User: The target is a ferrous iron transporter FeoA-like domain-containing protein from Pseudomonadota.

Target sequence: MDLSDLKPNEKAVIQSISTDAPGVERLMMMGLVEGTEIVFVRASLGGDPLEFQVYGTALSLRKEQAQQFKIEPIPING

Starting minibinder: QLSRKEKQLAIFVANRMLYKYGEDDEEVIKEFVKIYKKLKKNLSIESIKELISLAKKYLSKEDYEKELDSLLGKLSKFYSPEQIKFLKKIFKSQ

Modelled complex:
């Protein structure tokens, strides 16, 4: 399960990261590292890019980039 | 003494400050990845301070203070005053 599998307003924790797509290490430097909590906000028209929120700041990922971040969903009714 | 959540928040702040200047600089990205590999093995205050020092290397004193204050202002809407005070302490005491 990766970041591209989330539905709007779903929350998750990043579990592992692959660097097989361009720009993934740069996204890690933006704060997308293992243990980070992240929320999927919306997809753009056309389904790409995907908008996420991390610690109250917005990030946009291409779908190919989002697929490199394996996640564990956080229950909404927690 | 620091919780895992506090350590991760400090890493996030350091990363975002570093990203502002280093997003297109391959040397900065490589140095970040090297430090992150250490953090991944052992989440330690020493490695977090190393990441903070990297951000200081690429920012002037004025830009460092400005970016830190801006980012902490945004985070204060989501985090406790104690968490913000901790971040100020660790980032300004270096």
């Amino acid at each position: 399960m990766d970041l591209s599998d989330l539905k709007p307003n779903e929350k998750a924790v990043i579990q592992s990261i692959s660097t097989d797509a361009p720009g993934v290490e740069r996204l890690m430097m933006m704060g997308l590292v293992e243990g980070t909590e992240i929320v999927f906000v919306r997809a753009s028209l056309g389904g790409d890019p995907l908008e996420f929120q991390v610690y109250g700041t917005a990030l946009s990922l291409r779908k190919e980039q989002a697929q490199q971040f394996k996640i564990e969903p956080i229950p909404i009714n927690g | 003494q620091l919780s895992r959540k506090e350590k991760q928040l400090a890493i996030f702040v350091a990363n975002r400050m570093l990203y502002k200047y280093g997003e297109d600089d391959e040397e900065v990205i490589k140095e970040f990845v090297k430090i992150y590999k250490k953090l991944k093995k052992n989440l330690s205050i020493e490695s977090i301070k190393e990441l903070i020092s990297l951000a200081k290397k690429y920012l002037s004193k004025e830009d460092y203070e400005k970016e830190l204050d801006s980012l902490l202002g945004k985070l204060s809407k989501f985090y406790s005053p104690e968490q913000i005070k901790f971040l100020k302490k660790i980032f300004k005491s270096q």

All structures and binding effects here are computational predictions, with no experimental measurements behind them.

What happens with F to Y at position 12 of the binder, together with R to A at position 16?

Model: Predicted affinity decreases. In the starting design, these first-helix residues sit side by side, F12 against the target's G31, V54 and Y55, and R16 against its M30. The variant cannot be placed reliably on the target, so its contacts are unknown. Either the added hydroxyl or the loss of arginine's long side chain could be responsible. The starting sequence remains the working design.

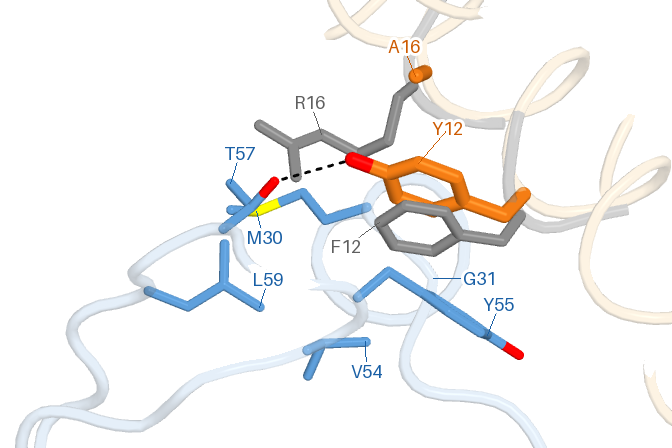
F to Y at position 12 and R to A at position 16 near target M30, G31, V54 and Y55, with old side chains gray, new ones orange and target residues blue. Dashes in these pictures mark polar contacts in a single prediction; only those that persist from model to model count as bonds in the text.

User: What about E to M at position 23?

Model: Predicted affinity is essentially unchanged. This loop residue hydrogen-bonds through its backbone to the target's R26. Methionine keeps that bond and also rests against R26, but the added contact brings no clear benefit, so E23 stays.

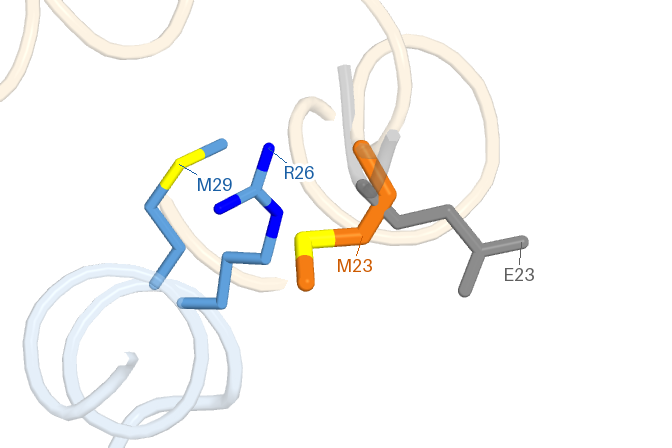
E to M at position 23, beside target R26 and M29.

User: And F to L at both positions 12 and 32?

Model: The pair lowers predicted affinity and is not kept. F12 lies against the target's G31, V54 and Y55, while F32, in the second helix, covers the target's M28 and M29. Leucine is hydrophobic too, but lacks the broad ring and may cover less surface. With the variant's placement uncertain, neither substitution can be singled out.

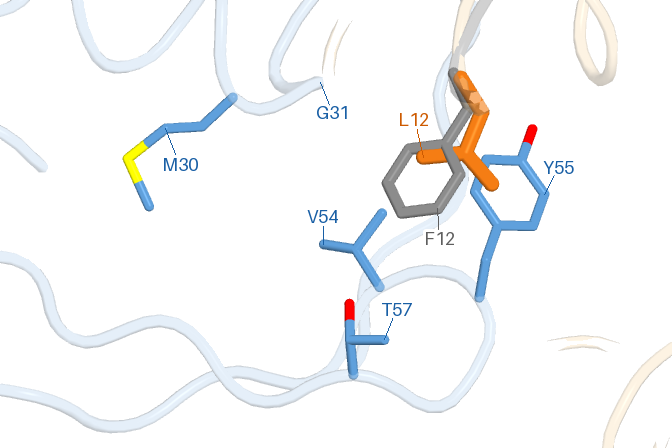
F to L at position 12, overlaid on the earlier design's pose, near target G31, V54 and Y55.

User: How does L to F at position 18 fare with K to P at position 40?

Model: Predicted affinity falls. L18, in the first helix, only grazes the target's M29, whereas K40, in the second, lies against the target's E34 and forms a salt bridge with it. Proline removes that charge and may distort the helix, though the larger residue at 18 could also matter. No dependable arrangement emerges, and both are dropped.

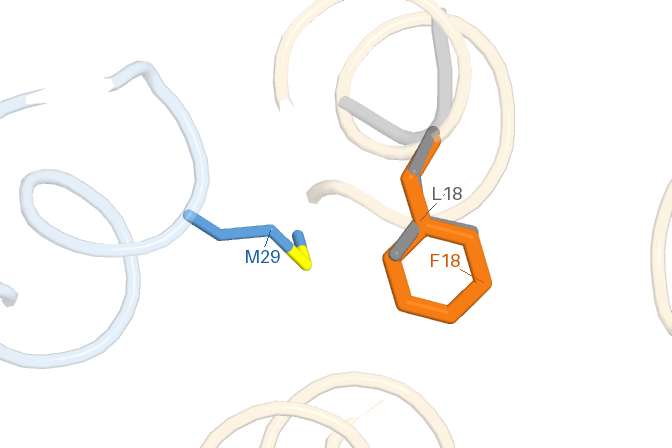
L to F at position 18, near target M29.

User: Suppose it is L to E at position 18, with L to I at position 75?

Model: There is a decrease in predicted affinity, so both leucines stay. L18 has little contact with the target's M29, and L75, in the fourth helix, rests on the target's Y55. Glutamate puts a charge near a nonpolar side chain, and isoleucine branches closer to the backbone. Either might hurt, but the modelled complex is too uncertain to say.

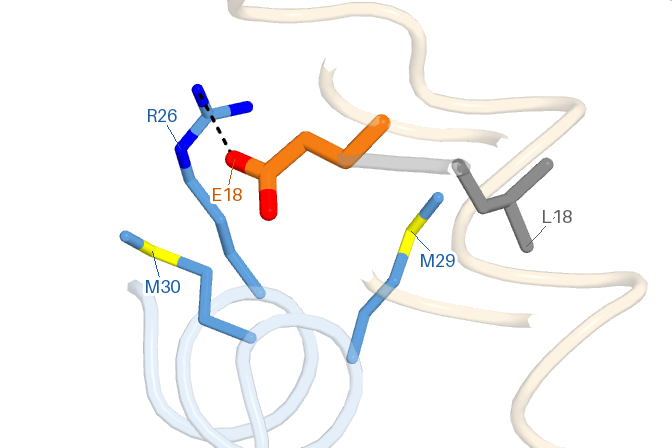
L to E at position 18, with target R26, M29 and M30.

User: What does Y to K at position 19 do?

Model: It decreases predicted affinity. Y19 extends from the first helix onto the target's M30, and aromatic rings pair well with methionine's sulfur-containing side chain. A flexible, charged lysine is probably a poorer partner, although its own contacts are unresolved. Y19 is retained.

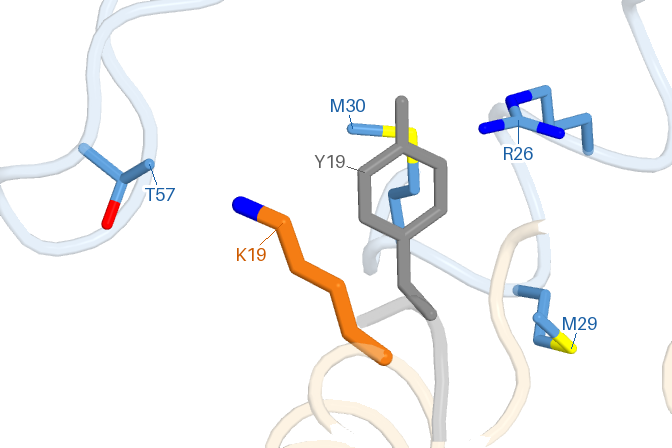
Y to K at position 19, near target R26, M29 and M30.

User: What about F to L at position 32 alone?

Model: Predicted affinity drops, and the variant has no well-defined position on the target. This isolates the replacement of the ring that covers the target's M28 and M29. Hydrophobicity alone seems insufficient here, so the working design keeps F32.

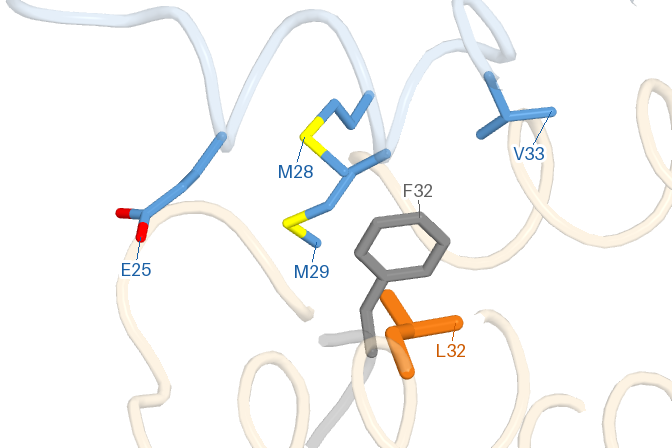
F to L at position 32, facing target E25, M28, M29 and V33.

User: And E to N at position 23 combined with F to L at position 32?

Model: This also lowers predicted affinity and is set aside. Asparagine could in principle keep the loop's backbone hydrogen bond to the target's R26, but the complex is too poorly defined to check. Replacing the ring on the target's M28 and M29 with leucine is already unfavorable alone, so little can be concluded about asparagine.

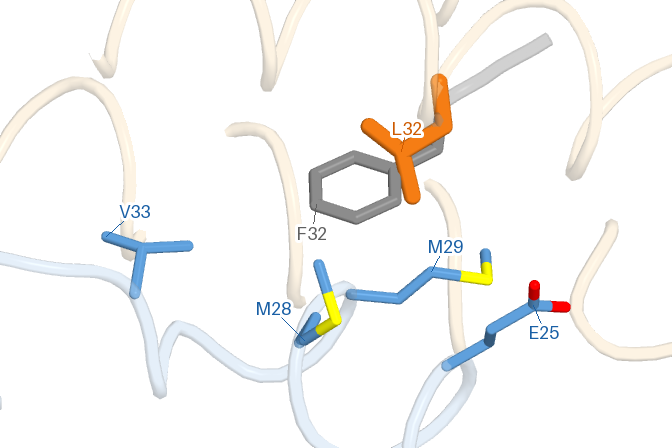
F to L at position 32, shown with target M28 and M29.

User: How about G to A at position 22 and F to P at position 32?

Model: Predicted affinity goes down. G22 is a loop residue that just brushes the target's M29, and alanine would restrict its backbone. Proline at 32 removes the ring from the target's M28 and M29 and may kink the second helix. Their effects cannot be separated, and no reliable binding arrangement is found. Neither carries forward.

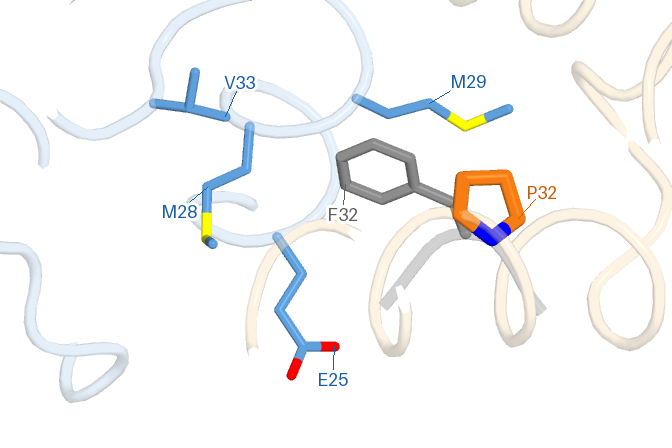
F to P at position 32, near target E25, M28, M29 and V33.

User: What happens with F to I at position 32?

Model: Again, predicted affinity decreases, with no trustworthy placement. Isoleucine and leucine branch differently, yet neither stands in for phenylalanine. That suggests the ring's size or flat shape matters, against the target's M28 and M29 or within the binder's own fold. F32 stays.

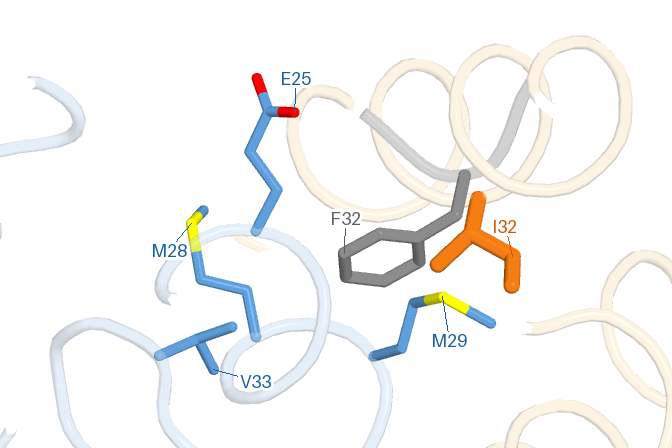
F to I at position 32, opposite target M28 and M29.

User: And Y to K at position 36?

Model: The variant has lower predicted affinity. Y36, in the second helix, does two jobs: it lies against the target's M28 and V33, and it hydrogen-bonds to the backbone of the target's E34. Lysine can donate hydrogen bonds but probably cannot reproduce that fit. Where it would sit is unclear, and the tyrosine is kept.

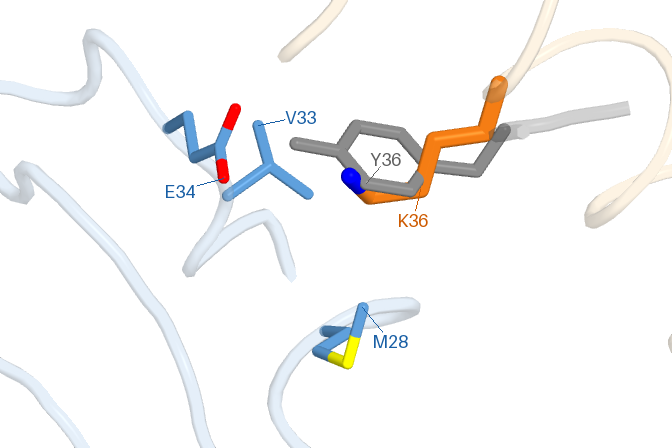
Y to K at position 36, beside target M28, V33 and E34.

User: What does V to F at position 28 do?

Model: Predicted affinity declines, so valine stays. The binder's V28, in the second helix, makes only glancing contact with the target's M29, which does not explain the result. A ring might crowd neighboring residues, but there is no reliable model of the complex to confirm that.

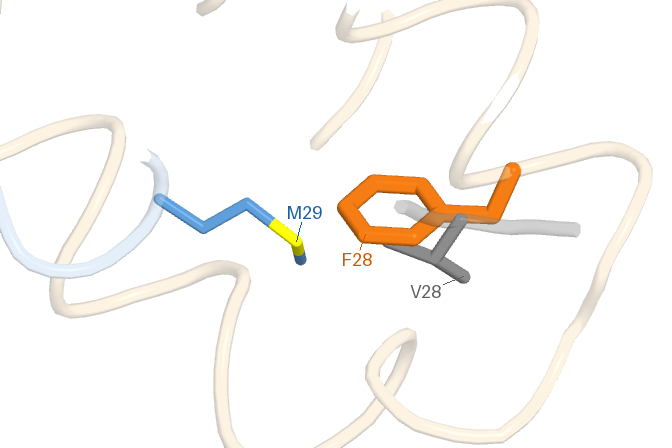
V to F at position 28, near target M29.

User: How about F to L at position 12 with R to N at position 16?

Model: Together they reduce predicted affinity. Both shorten first-helix side chains, one facing the target's G31, V54 and Y55 and the other its M30. Reduced coverage is a plausible cause, but the new contacts are undetermined and neither substitution is isolated. The working design is still the starting sequence.

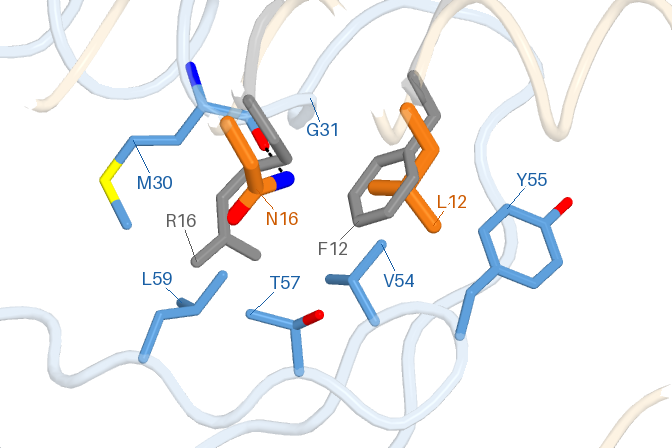
F to L at position 12 and R to N at position 16, near target M30, G31, V54 and Y55.

User: What happens with N to A at position 15?

Model: Predicted affinity increases greatly. N15, in the first helix, touches the target's M29 and hydrogen-bonds to the backbone of its M28. Alanine gives up the bond and keeps the M29 contact. Being small, nonpolar and helix-favoring, it may let the helix settle better against this hydrophobic surface.

Contacts elsewhere fit such a shift. The binder's K5 gains a hydrogen bond to the backbone of target G35, Q8 meets target E34, and I11 meets target V33. Meanwhile, the binder's L9, K40 and F78 lose their packing against target Y55, E34 and G56, respectively. This variant becomes the working design.

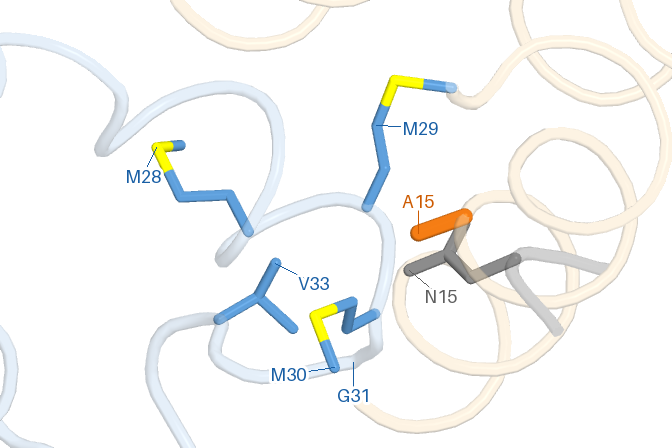
N to A at position 15, with target M28, M29, M30, G31 and V33.

User: On that working design, what about F to E at position 78?

Model: Predicted affinity decreases sharply. F78, in the fourth helix, now rests against the target's Y55. Glutamate replaces that pairing of aromatic rings with a charged group that is costly to bury, which probably accounts for the loss. The variant cannot be positioned with confidence, and F78 stays.

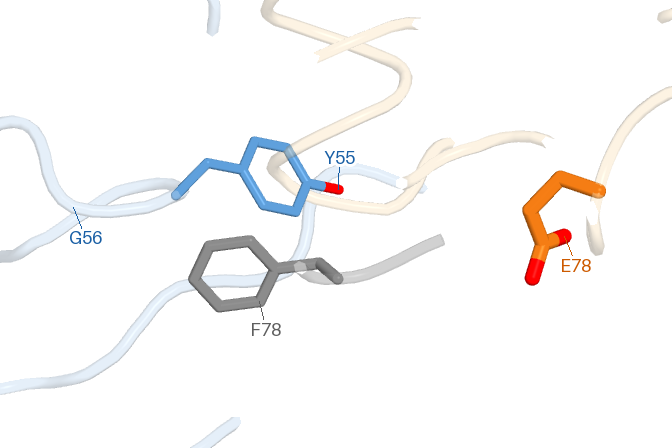
F to E at position 78, overlaid on the earlier design's pose, beside target Y55 and G56.

User: And F to Y at position 12 together with V to M at position 33?

Model: This pair increases predicted affinity. Y12 keeps phenylalanine's contacts with the target's G31, V54 and Y55, but loses one with its T36. In the second helix, the binder's V33 reaches only target E25, while the longer methionine also reaches target T19 and M28. The binder's F32 no longer touches that M28.

Methionine's reach is a plausible source of the gain, but neither substitution is tested alone. Tyrosine at 12 also appears in the unfavorable variant with alanine at 16, so its effect may depend on the surrounding residues. Both substitutions join A15 in the working design.

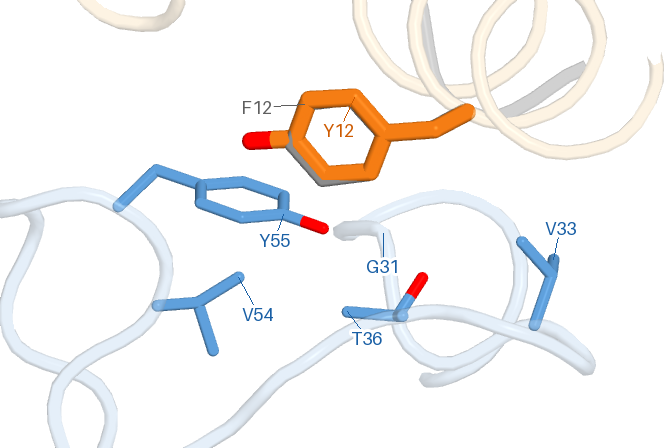
F to Y at position 12, near target G31, T36, V54 and Y55.

User: How does I to V at position 29 fare with Y to P at position 79?

Model: There is a large decrease in predicted affinity. In the second helix, V29 keeps isoleucine's contacts with the target's E25 and M29 and adds its R26. The loop residue Y79 lies against the target's Y55 and hydrogen-bonds to both it and E37, whereas proline makes no consistent contact.

The binder's K5, Q8 and I11 also lose their contacts with target G35, E34 and V33. New ones from its L9, R16 and K40, to target Y55, M29 and E34, evidently do not compensate. Losing the tyrosine looks the likelier cause, though it is not isolated. Neither substitution is kept.

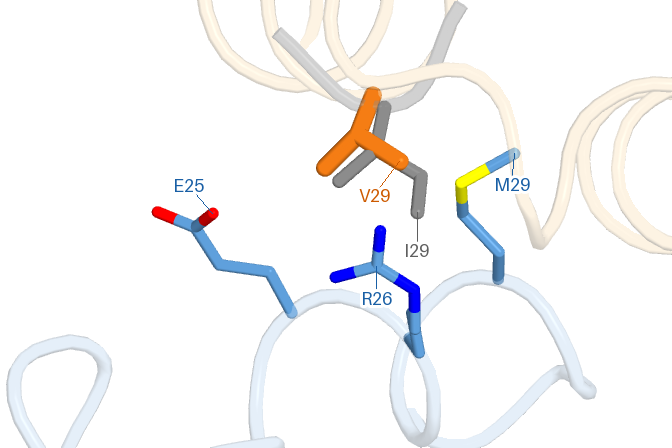
I to V at position 29, facing target E25, R26 and M29.

User: What about K to E at position 5 with Q to M at position 8?

Model: Predicted affinity falls steeply. K5, early in the first helix, forms a salt bridge with the target's E37 and a hydrogen bond to the backbone of its G35. Glutamate loses both and puts a negative charge near E37. M8 keeps glutamine's contact with target E34 but not G35. The binder's Y79 also loses its bond to E37, while its K40 regains contact with E34. Charge repulsion is a likely contributor, though methionine may share the blame. The working design is unchanged.

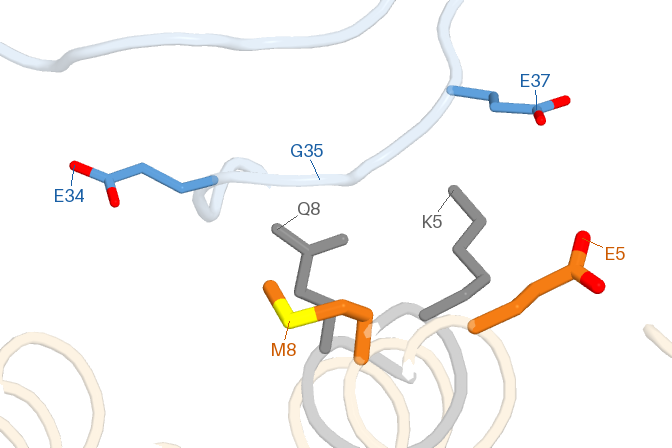
K to E at position 5 and Q to M at position 8, beside target E34, G35 and E37.

User: Which design is best overall?

Model: It is the one with F to Y at position 12, N to A at position 15 and V to M at position 33. Its predicted affinity is far higher than at the start, and its interface is modelled with confidence.

Final sequence: QLSRKEKQLAIYVAARMLYKYGEDDEEVIKEFMKIYKKLKKNLSIESIKELISLAKKYLSKEDYEKELDSLLGKLSKFYSPEQIKFLKKIFKSQ

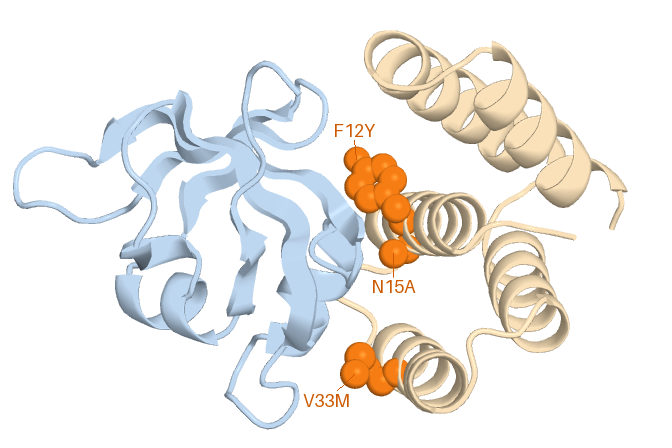
The final complex, with the target pale blue, the binder pale orange and side chains that differ from the start as orange spheres.

User: What does this target want from a binder?

Model: The predictions favor close nonpolar coverage of the target's M28, M29 and M30. On the binder, that means a small alanine at 15 among aromatic residues at 19, 32 and 36, with Y36 also bonding to the backbone of target E34. Methionine at 33 extends the coverage toward target T19, although its benefit is seen only alongside Y12.

Around the target's Y55, they favor the binder's rings at 12, 78 and 79, supported by L75. At the polar edge, they favor a positive residue at 5 facing target E37, which Y79 also hydrogen-bonds. Binder position 23, near target R26, tolerates either glutamate or methionine.

The single substitutions argue against charged replacements for the rings at 19, 36 and 78, leucine or isoleucine at 32, and phenylalanine at 28. Paired substitutions suggest, less firmly, avoiding a negative charge at 5, leucine at 12, short side chains at 16 and proline at 32, 40 or 79. Position 15 shows that a hydrogen bond is not always worth keeping, since predicted affinity is much higher with a small nonpolar side chain there.